# Editing a nanobody against the transcriptional regulator YhcF

The target was YhcF, a GntR-family DNA-binding transcriptional regulator from Bacillales.

Target sequence: MLNFYELKLNNKDPVYLQAVLYVKRQILLRNAVSGDKLPSRREVAAQLSINPNTVQKAFKLMEDEGFVRTSSTLGSVIYVDDVIFRAIEEELTRELVQSFVDSAKEIRLSFKTVVELISEHWE

Starting nanobody, numbered sequentially rather than by an antibody scheme: EVQLVESGGGLVQPGGSLTLSCAASGFTVSRSIMAWYRQAPGKKRELVAYIVSEKLILYMKSVKGRFTISRDNAKNSVYLQMNSLRAEDTAVYYCAARPFFEPDYYWGQGTLVTVSS

Structure prediction before any mutation:
């Protein structure tokens, strides 16, 4: 069962989006796989010390994005095949790169300089 | 009854643009994986793009930057904007859908795109 104890919430981003991103990262890292259960909404709220309504909003978003299935008999379960996995990987990779590129352009780094810096810091 | 109806195919010159449409009925596009595939003569059907949500989108390498998949949930429709078309983009284009948590895809009948001088 996936847990939320390792998620450290920040004050910048909406809490429900941070919870969704956490689940996506756990899927990408293969710490959560298809068939794994999420804790109940009440349990997640306790683990994160947040309002249950915020957890409901996160679960709704994950259901709408097609990687969490909820039923009365099984609760909320991760449902990820190769298509969904690749889509999550593309989203998280794109957001990471776009945020970096936007920040680099803000201080007017050239493409050549960016590539050199990445090479220097990768190791 | 599930139906996917493609439209917008036709003859276009290299460098031109086309917009393909896929009208869906019998299911909700916002709760489905929606995709465009294509099949050129003598080749296997290949994925072009798919969309799961506004954030979960994937393109094949050869069309990235030229094609854009999108959806309109109010019209229950999916689109493929094709720009900078090349001869190798000539194919029958198929709309495909997999409603969430189902094992199988539904397919349209396809629309022909011909890129020729």
């Amino acid at each position: 069962m996936l847990n939320f104890y390792e998620l450290k919430l920040n004050n910048k981003d909406p809490v429900y989006l941070q919870a969704v991103l956490y689940v996506k990262r756990q899927i990408l890292l293969r710490n959560a796989v298809s068939g794994d259960k999420l804790p109940s909404r009440r349990e997640v709220a306790a683990q994160l010390s947040i309002n249950p309504n915020t957890v409901q909003k996160a679960f709704k978003l994950m259901e709408d994005e097609g990687f969490v299935r909820t039923s009365s008999t099984l609760g909320s379960v991760i449902y990820v095949d190769d298509v969904i996995f690749r889509a999550i990987e593309e989203e998280l990779t794109r957001e990471l790169v776009q945020s970096f590129v936007d920040s680099a352009k803000e201080i007017r780094l050239s493409f050549k300089t960016v590539v050199e810096l990445i090479s220097e810091h990768w190791e | 009854e599930v139906q996917l109806v493609e439209s917008g195919g036709g003859l276009v010159q290299p460098g031109g643009s086309l917009t393909l449409s896929c009208a869906a009925s019998g299911f909700t596009v916002s709760r489905s994986i929606m995709a465009w595939y294509r099949q050129a003569p003598g080749k296997k059907r290949e994925l072009v793009a798919y969309i799961v949500s506004e954030k979960l989108i994937l393109y094949m390498k050869s069309v990235k930057g030229r094609f854009t998949i999108s959806r309109d949930n109010a019209k229950n429709s999916v689109y493929l904007q094709m720009n900078s078309l090349r001869a190798e983009d000539t194919a029958v284009y198929y709309c495909a859908a997999r409603p969430f948590f189902e094992p199988d895809y539904y397919w349209g009948q396809g629309t022909l795109v011909t890129v020729s001088s």

All structures and binding effects described here were computed by a predictive model, and none was measured in the laboratory.

## Y50V

The first edit replaced a tyrosine in the binder's CDR2 with valine. Y50 had rested against V83, in a target helix, and made a hydrogen bond to that residue's backbone.

The result was a large predicted gain, and the variant became the baseline, the design on which further edits were made. V50 still touched target V83 but had no hydrogen bond, while binder I33 lost contact with V83 and binder L58 with target E90. Since the design improved while shedding contacts, the tyrosine may have been too bulky to sit comfortably against this helix.

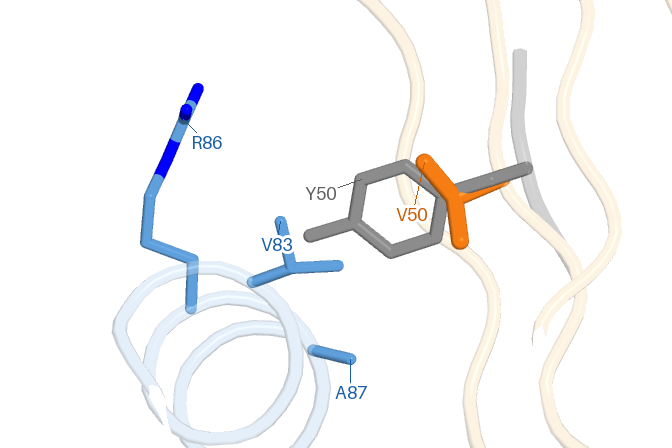
Y50V beside target V83, R86 and A87, with the old side chain in gray, the new one in orange and target residues in blue. Each close-up shows one of several predicted models, with close polar atoms joined by dashes; the description keeps to bonds found in a majority of the models.

## F100Y

In CDR3, binder F100 lay against target E65 and G66, where a helix gives way to a loop. The edit added a hydroxyl to its ring.

Predicted binding was stronger, and Y100 joined V50 in the baseline. The tyrosine touched only G66 and made no steady hydrogen bond of its own. The new contacts were in CDR2, where V52 met target I84 and S53 settled against target E65, bonding to its backbone. The benefit may therefore have come from a small shift in how the whole binder sat.

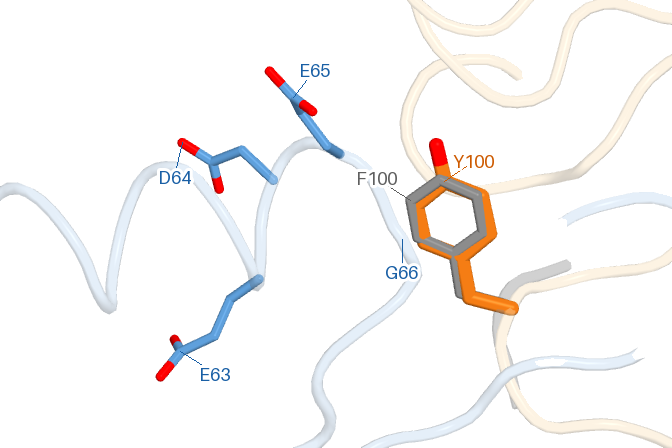
F100Y with target E63, D64, E65 and G66.

## T28S

This edit removed a methyl group from T28, a CDR1 residue that had no lasting contact with the target.

It was predicted to be neutral and was not kept. S28 also stayed clear of the target, which probably explains the indifference. Elsewhere, binder Y100 gained contact with target E65, V50 and V52 slipped away from target V83 and I84, and S53 lost its hydrogen bond. Those contacts could evidently shift with little net effect.

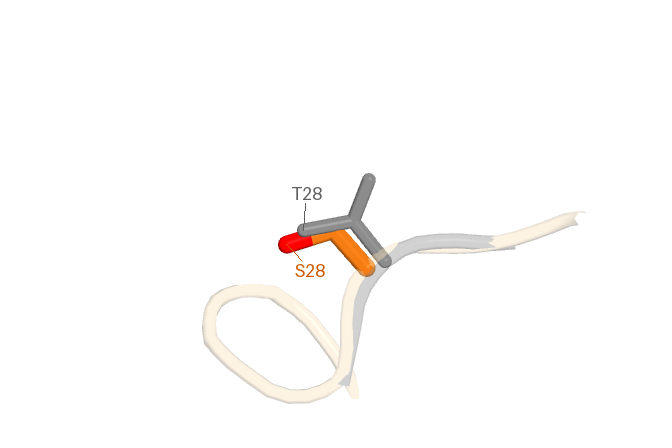
T28S, with no target residue near enough to be drawn.

## V50Y and S53A

Two CDR2 edits came together. V50, which touched target V83, returned to tyrosine, and S53 lost its hydroxyl at a spot where it had bonded to the backbone of target E65.

The pair gave a large predicted loss, so the baseline stood. Y50 pressed against target V83 and A87 and bonded to the backbone of both, while A53 touched E65 without a hydrogen bond. Binder R31 also came close to the like charge of target K60. The earlier result at position 50 makes the tyrosine a likely contributor despite its hydrogen bonds, although the share due to S53A is unknown.

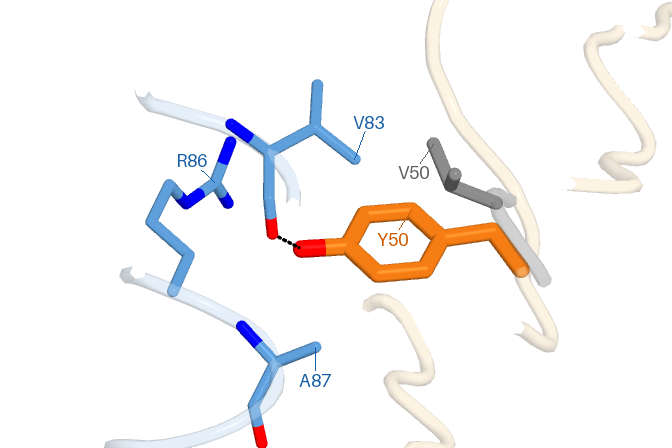
V50Y next to target V83, R86 and A87.

## F101Y

The ring of binder F101, in CDR3, nestled among target G66, V68, R69 and Y79, a patch formed by strand and loop residues. This variant gave the ring a hydroxyl.

Predicted binding was much weaker, and F101 was retained. The binder could no longer be placed reliably on the target, leaving no new contacts to interpret. One possibility is that the patch had neither room nor a hydrogen-bond partner for a polar group at the ring's tip. The same chemical change had been favored just one position away.

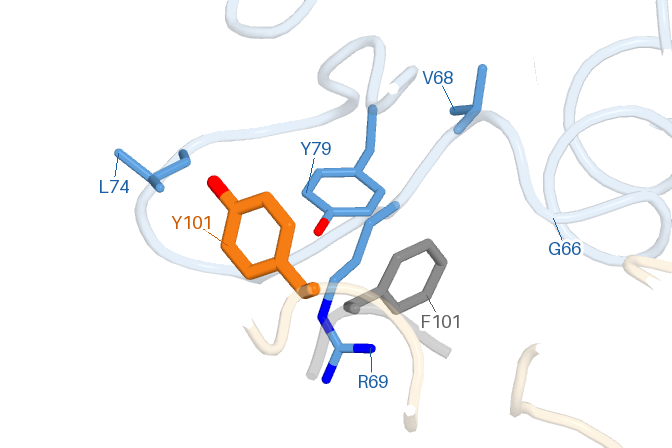
F101Y among target G66, V68, R69, L74 and Y79.

## L56R and I57Y

Arginine and tyrosine replaced neighboring CDR2 residues. L56 had lain along target A87, I88 and E91, whereas I57 only grazed A87 and E90.

Together they were predicted to be strongly deleterious, and neither was kept. R56 retained the leucine's partners, reached target F67 and formed salt bridges with E65 and E91, but it also approached the positive K24. Y57 merely brushed target E90 and R94. Binder V50 and V52 lost their hold on V83 and I84. Repulsion or added bulk may have outweighed the salt bridges, though the two edits were not separated.

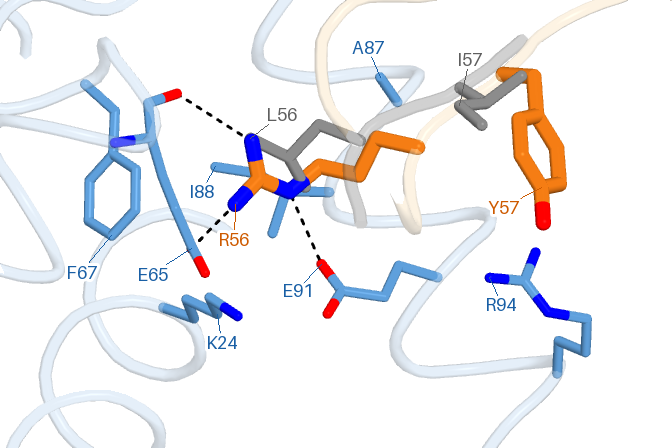
L56R and I57Y with target K24, E65, F67, A87, I88, E91 and R94.

## Y100N

Binder Y100, whose ring covered target G66, was exchanged for the smaller, polar asparagine.

A large predicted loss followed, and the tyrosine stayed. N100 made only glancing contact with target R69. Binder E102 gained a salt bridge to R69, but V50 and V52 parted from the target helix and S53 lost its hydrogen bond. Glycine leaves the backbone exposed for a flat ring to lie on, and asparagine probably could not supply that surface.

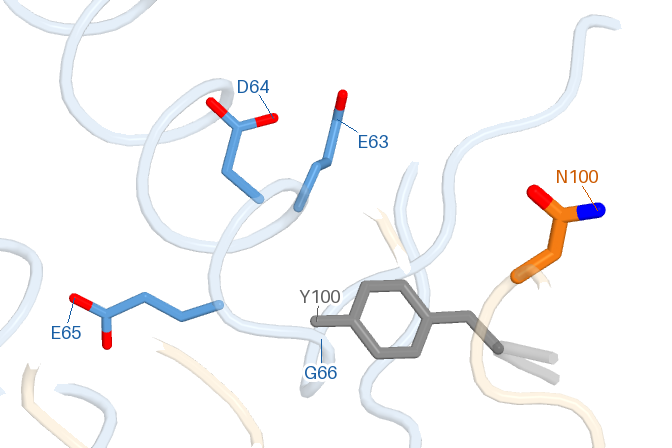
Y100N near target E63, D64, E65 and G66.

## S53R

In CDR2, the small S53 sat against target E65 and bonded to its backbone. The edit put a long, positive arginine beside this acidic stretch.

The variant was predicted to bind far more weakly and was set aside. R53 contacted target D64 and E65 and formed a salt bridge with D64, and binder Y100 gained contacts with the same residues. These interactions look favorable and do not explain the loss, although the position may simply have had little room.

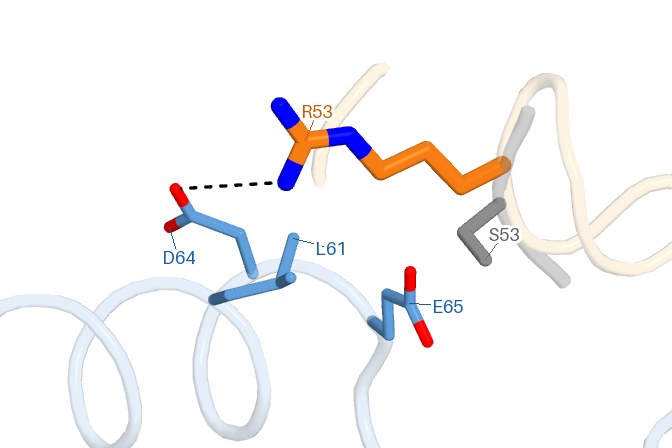
S53R with target L61, D64 and E65.

## L56V

This edit shortened binder L56, which leaned on target A87, I88 and E91, while keeping it hydrophobic.

It caused a large predicted loss, and the baseline was unchanged. No trustworthy arrangement of the complex emerged. Valine is shorter than leucine and branches closer to the backbone, so it may have given up reach toward the helix without offering another interaction in return.

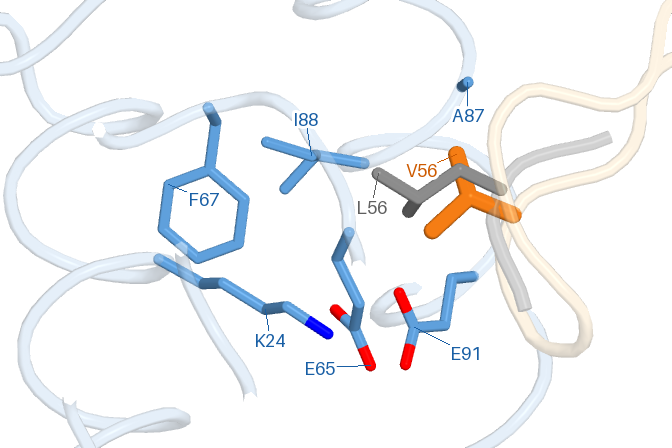
L56V with target K24, E65, F67, A87, I88 and E91.

## V52I and L56Y

Both edits enlarged CDR2 side chains. V52 had touched target I84, and L56 had covered A87, I88 and E91 farther along the helix.

Predicted binding fell sharply, and both edits were dropped. I52 stayed on I84. Y56 made hydrogen bonds to target K24, E65 and E91 and still touched A87, but it no longer met I88, and binder S53 came away from E65. As with arginine, a large residue at 56 may have disturbed the fit of the loop, though V52I could also have contributed.

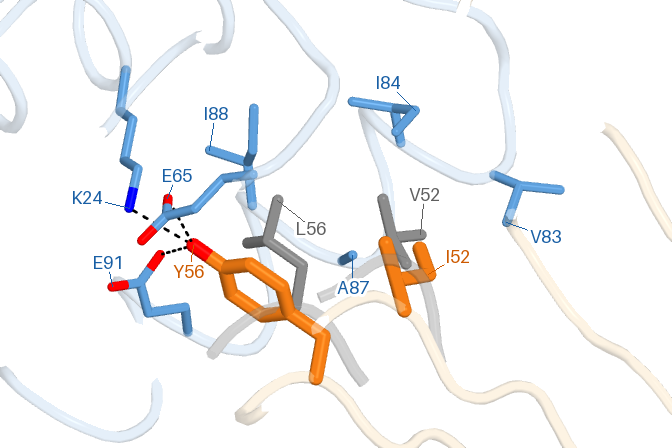
L56Y and V52I with target K24, E65, V83, I84, A87, I88 and E91.

## I33V

Binder I33, in CDR1, reached target I84. Valine trimmed it by one carbon.

The prediction was essentially unchanged, so the baseline kept isoleucine. V33 had no persistent target contact, binder Y100 picked up target E65, and S53 lost its hydrogen bond. The contact between I33 and I84 thus seemed dispensable, perhaps because binder V52 also covered I84.

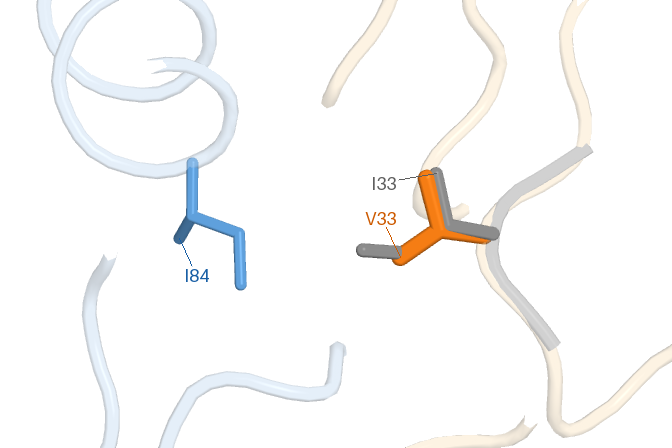
I33V beside target I84.

## L56T and D104T

Threonine was introduced at two binder positions. L56 in CDR2 had rested on target A87, I88 and E91, while D104 in CDR3 had no stable partner on the target.

This variant brought a predicted gain, and both edits entered the baseline. T56 kept contact with A87 and I88 and made a hydrogen bond to E91. Next door, binder K55 gained a backbone hydrogen bond with target R94. Y100 regained target E65, S53 lost its hydrogen bond, and T104 remained without a steady contact.

Threonine is about the size of valine, which had fared badly at 56, so its hydroxyl plausibly mattered: it could engage the glutamate while the methyl group met the nonpolar residues. However, D104T also removed a negative charge from a binder facing an acidic surface, and neither edit was tested alone.

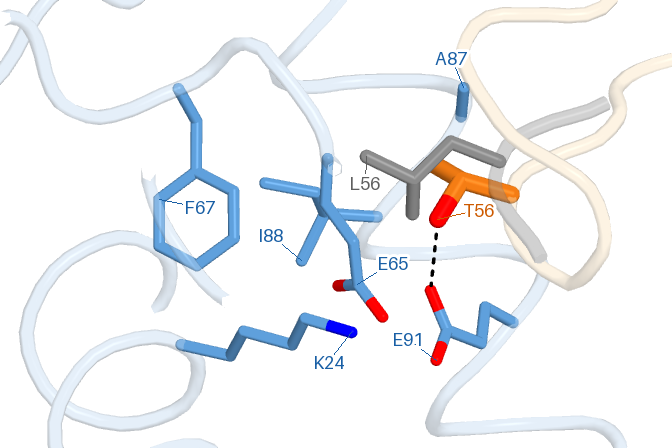
L56T with target K24, E65, F67, A87, I88 and E91.

## R98Y and Y105R

These edits exchanged the places of an arginine and a tyrosine in CDR3. R98 had formed a salt bridge with D81 in a target loop, and Y105 had only skimmed target V83.

The exchange was predicted to be highly deleterious and was not adopted. The modelled complex was too uncertain for its contacts to be read. Removal of the salt bridge is a reasonable suspect, since an arginine at 105 need not reach the same partner, but either edit could have done harm.

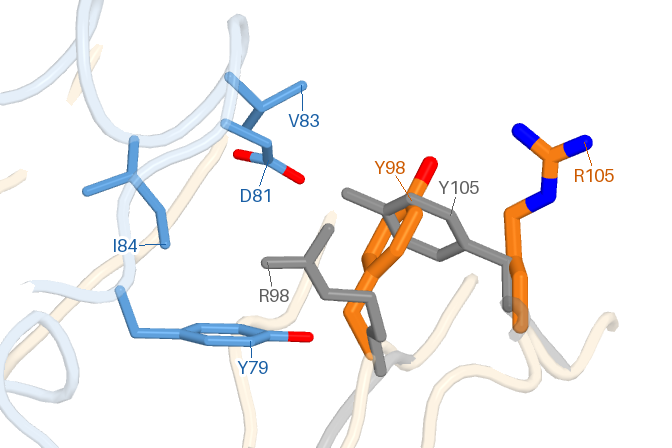
R98Y and Y105R laid onto the earlier design's pose, with target Y79, D81, V83 and I84.

## I33L and L58I

Here two side chains changed their branching without changing size. I33 in CDR1 had touched target I84, and L58 in CDR2 had spanned R86, A87 and E90.

The outcome was a large predicted loss with no dependable binding pose, and the baseline stayed as it was. Because position 33 had tolerated valine, L58I is a tempting explanation, as isoleucine might fit the helix less well. Yet tolerating a smaller residue does not imply tolerating a differently shaped one, so I33L could not be cleared.

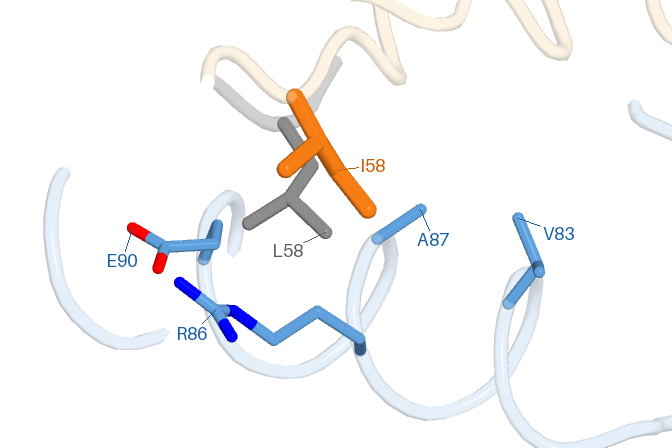
L58I against target V83, R86, A87 and E90.

## V50M and V52M

The CDR2 valines V50 and V52, in contact with target V83 and I84 respectively, both became the longer, more flexible methionine.

Predicted binding was far weaker, and the valines remained. M50 scarcely reached V83 and A87, whereas M52 kept I84 and extended to target G66. Binder T56 lost contact with target I88. The longer chains may have kept CDR2 from seating closely, consistent with the earlier preference for valine over tyrosine at 50, though their separate effects are unknown.

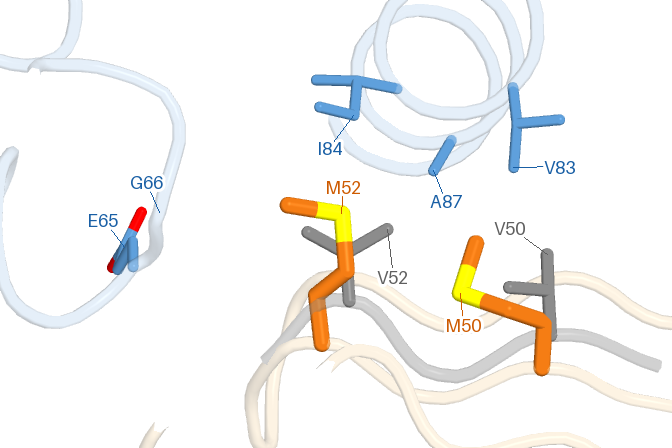
V52M and V50M with target E65, G66, V83, I84 and A87.

## F101R

Arginine replaced binder F101, the ring that sat among target G66, V68, R69 and Y79.

The edit produced a large predicted loss and was discarded. As with tyrosine here, the binder found no well-defined position. Arginine would have brought a positive charge close to target R69 and the nonpolar V68. Taken together, the two substitutions suggest that this patch favored an unadorned hydrophobic ring.

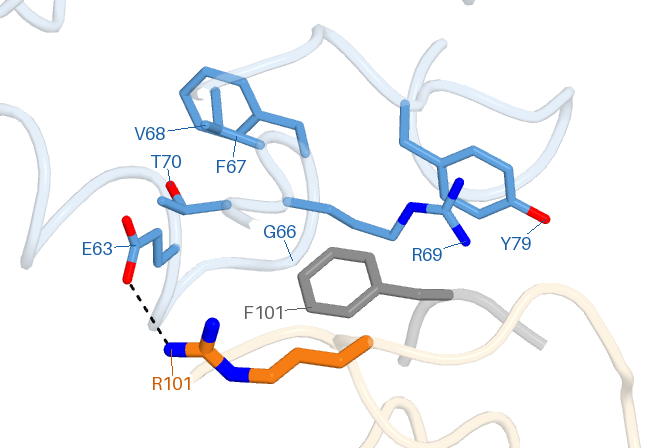
F101R among target E63, G66, F67, V68, R69, T70 and Y79.

## Y100N with T56 and T104 in place

Asparagine was tried at binder position 100 again, now in the baseline carrying both threonines. Here Y100 lay across target E65 and G66.

The predicted loss was again large, and Y100 was kept. N100 hardly touched target R69, and binder E102 once more formed a salt bridge with it. Binder F101 traded its close fit against V68 and R69 for contact with E65 and a backbone hydrogen bond with R69, while V52 left target I84. The same result in two backgrounds strengthened the inference that a ring at 100 helped to seat the binder.

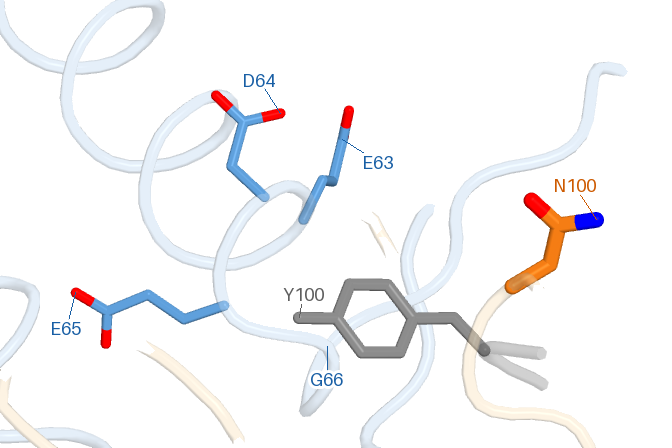
Y100N shown with target E63, D64, E65 and G66.

## R98K

This edit kept the positive charge of binder R98, the salt-bridge partner of target D81, but carried it on a lysine.

Lysine was predicted to be strongly deleterious, so arginine stayed, and no reliable pose was obtained for the variant. Charge alone was apparently insufficient. Arginine reaches farther, and its flat guanidinium group can make paired hydrogen bonds to a carboxylate, which may have been what D81 required.

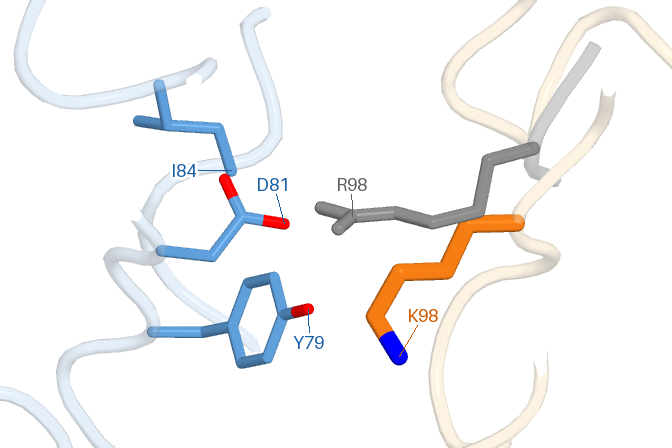
R98K near target Y79, D81 and I84.

## S53T

Binder S53 touched target E65, without a hydrogen bond in this baseline. Threonine preserved its hydroxyl and added a methyl group.

Predicted binding weakened greatly, and the serine was retained. T53 still touched E65, binder V52 lost target I84, and Y100 gained a hydrogen bond to the backbone of target D64. Such modest changes do not account for so large an effect. The branched side chain may have crowded the site or altered the shape of CDR2.

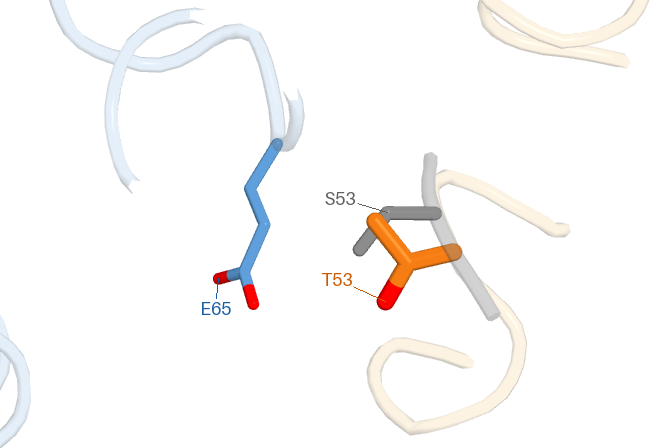
S53T beside target E65.

## The resulting design

The best design overall carried Y50V, L56T, F100Y and D104T. Its predicted binding was much stronger than that of the starting nanobody, and its interface was modelled with confidence.

Final sequence: EVQLVESGGGLVQPGGSLTLSCAASGFTVSRSIMAWYRQAPGKKRELVAVIVSEKTILYMKSVKGRFTISRDNAKNSVYLQMNSLRAEDTAVYYCAARPYFEPTYYWGQGTLVTVSS

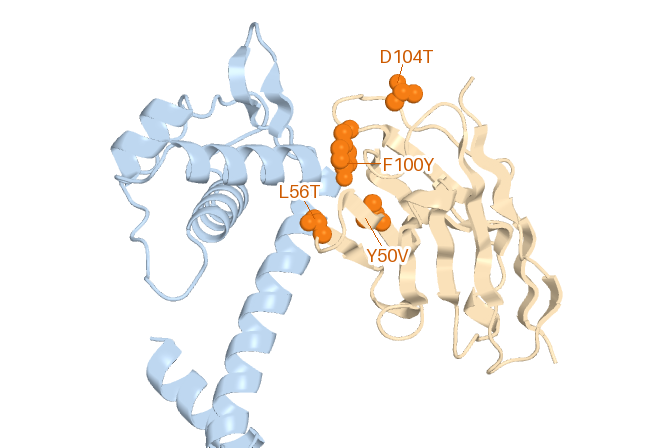
The whole final complex, with the target in pale blue, the binder in pale orange and the side chains that differ from the start as orange spheres.

## What the predictions favored against YhcF

Along the target's helical stretch from V83 to R94, the predictions favored compact CDR2 side chains. Binder V50 and V52 met V83 and I84, and L58 lay across R86, A87 and E90. Valine in place of tyrosine at 50 was the clearest single predicted gain. At 56, the best design had threonine, which combined nonpolar contact with a hydrogen bond to target E91, though its benefit was never separated from that of D104T. Binder K55 added contacts with target E91 and R94.

At the target's loop and strand around G66, the preference was for aromatic rings in CDR3: tyrosine at 100 over E65 and G66, and phenylalanine at 101 among G66, V68, R69 and Y79. Nearby, serine at binder position 53 fared better against E65 than any variant that replaced it. Positive binder residues matched the acidic surface, with R31 paired to D64, framework K64 to E90 and R98 to D81. Only R98 was edited among these, and even lysine could not replace it.

The predictions argued against bulky residues at 50, 53 and 56, valine at 56, loss of the ring at 100 and added polarity at 101, although some of that evidence came from paired edits. Small trims at 28 and 33 were tolerated. Extra hydrogen bonds and salt bridges appeared in several variants with much weaker predicted binding, so they seemed worth adding only where the side chain also fitted the surface.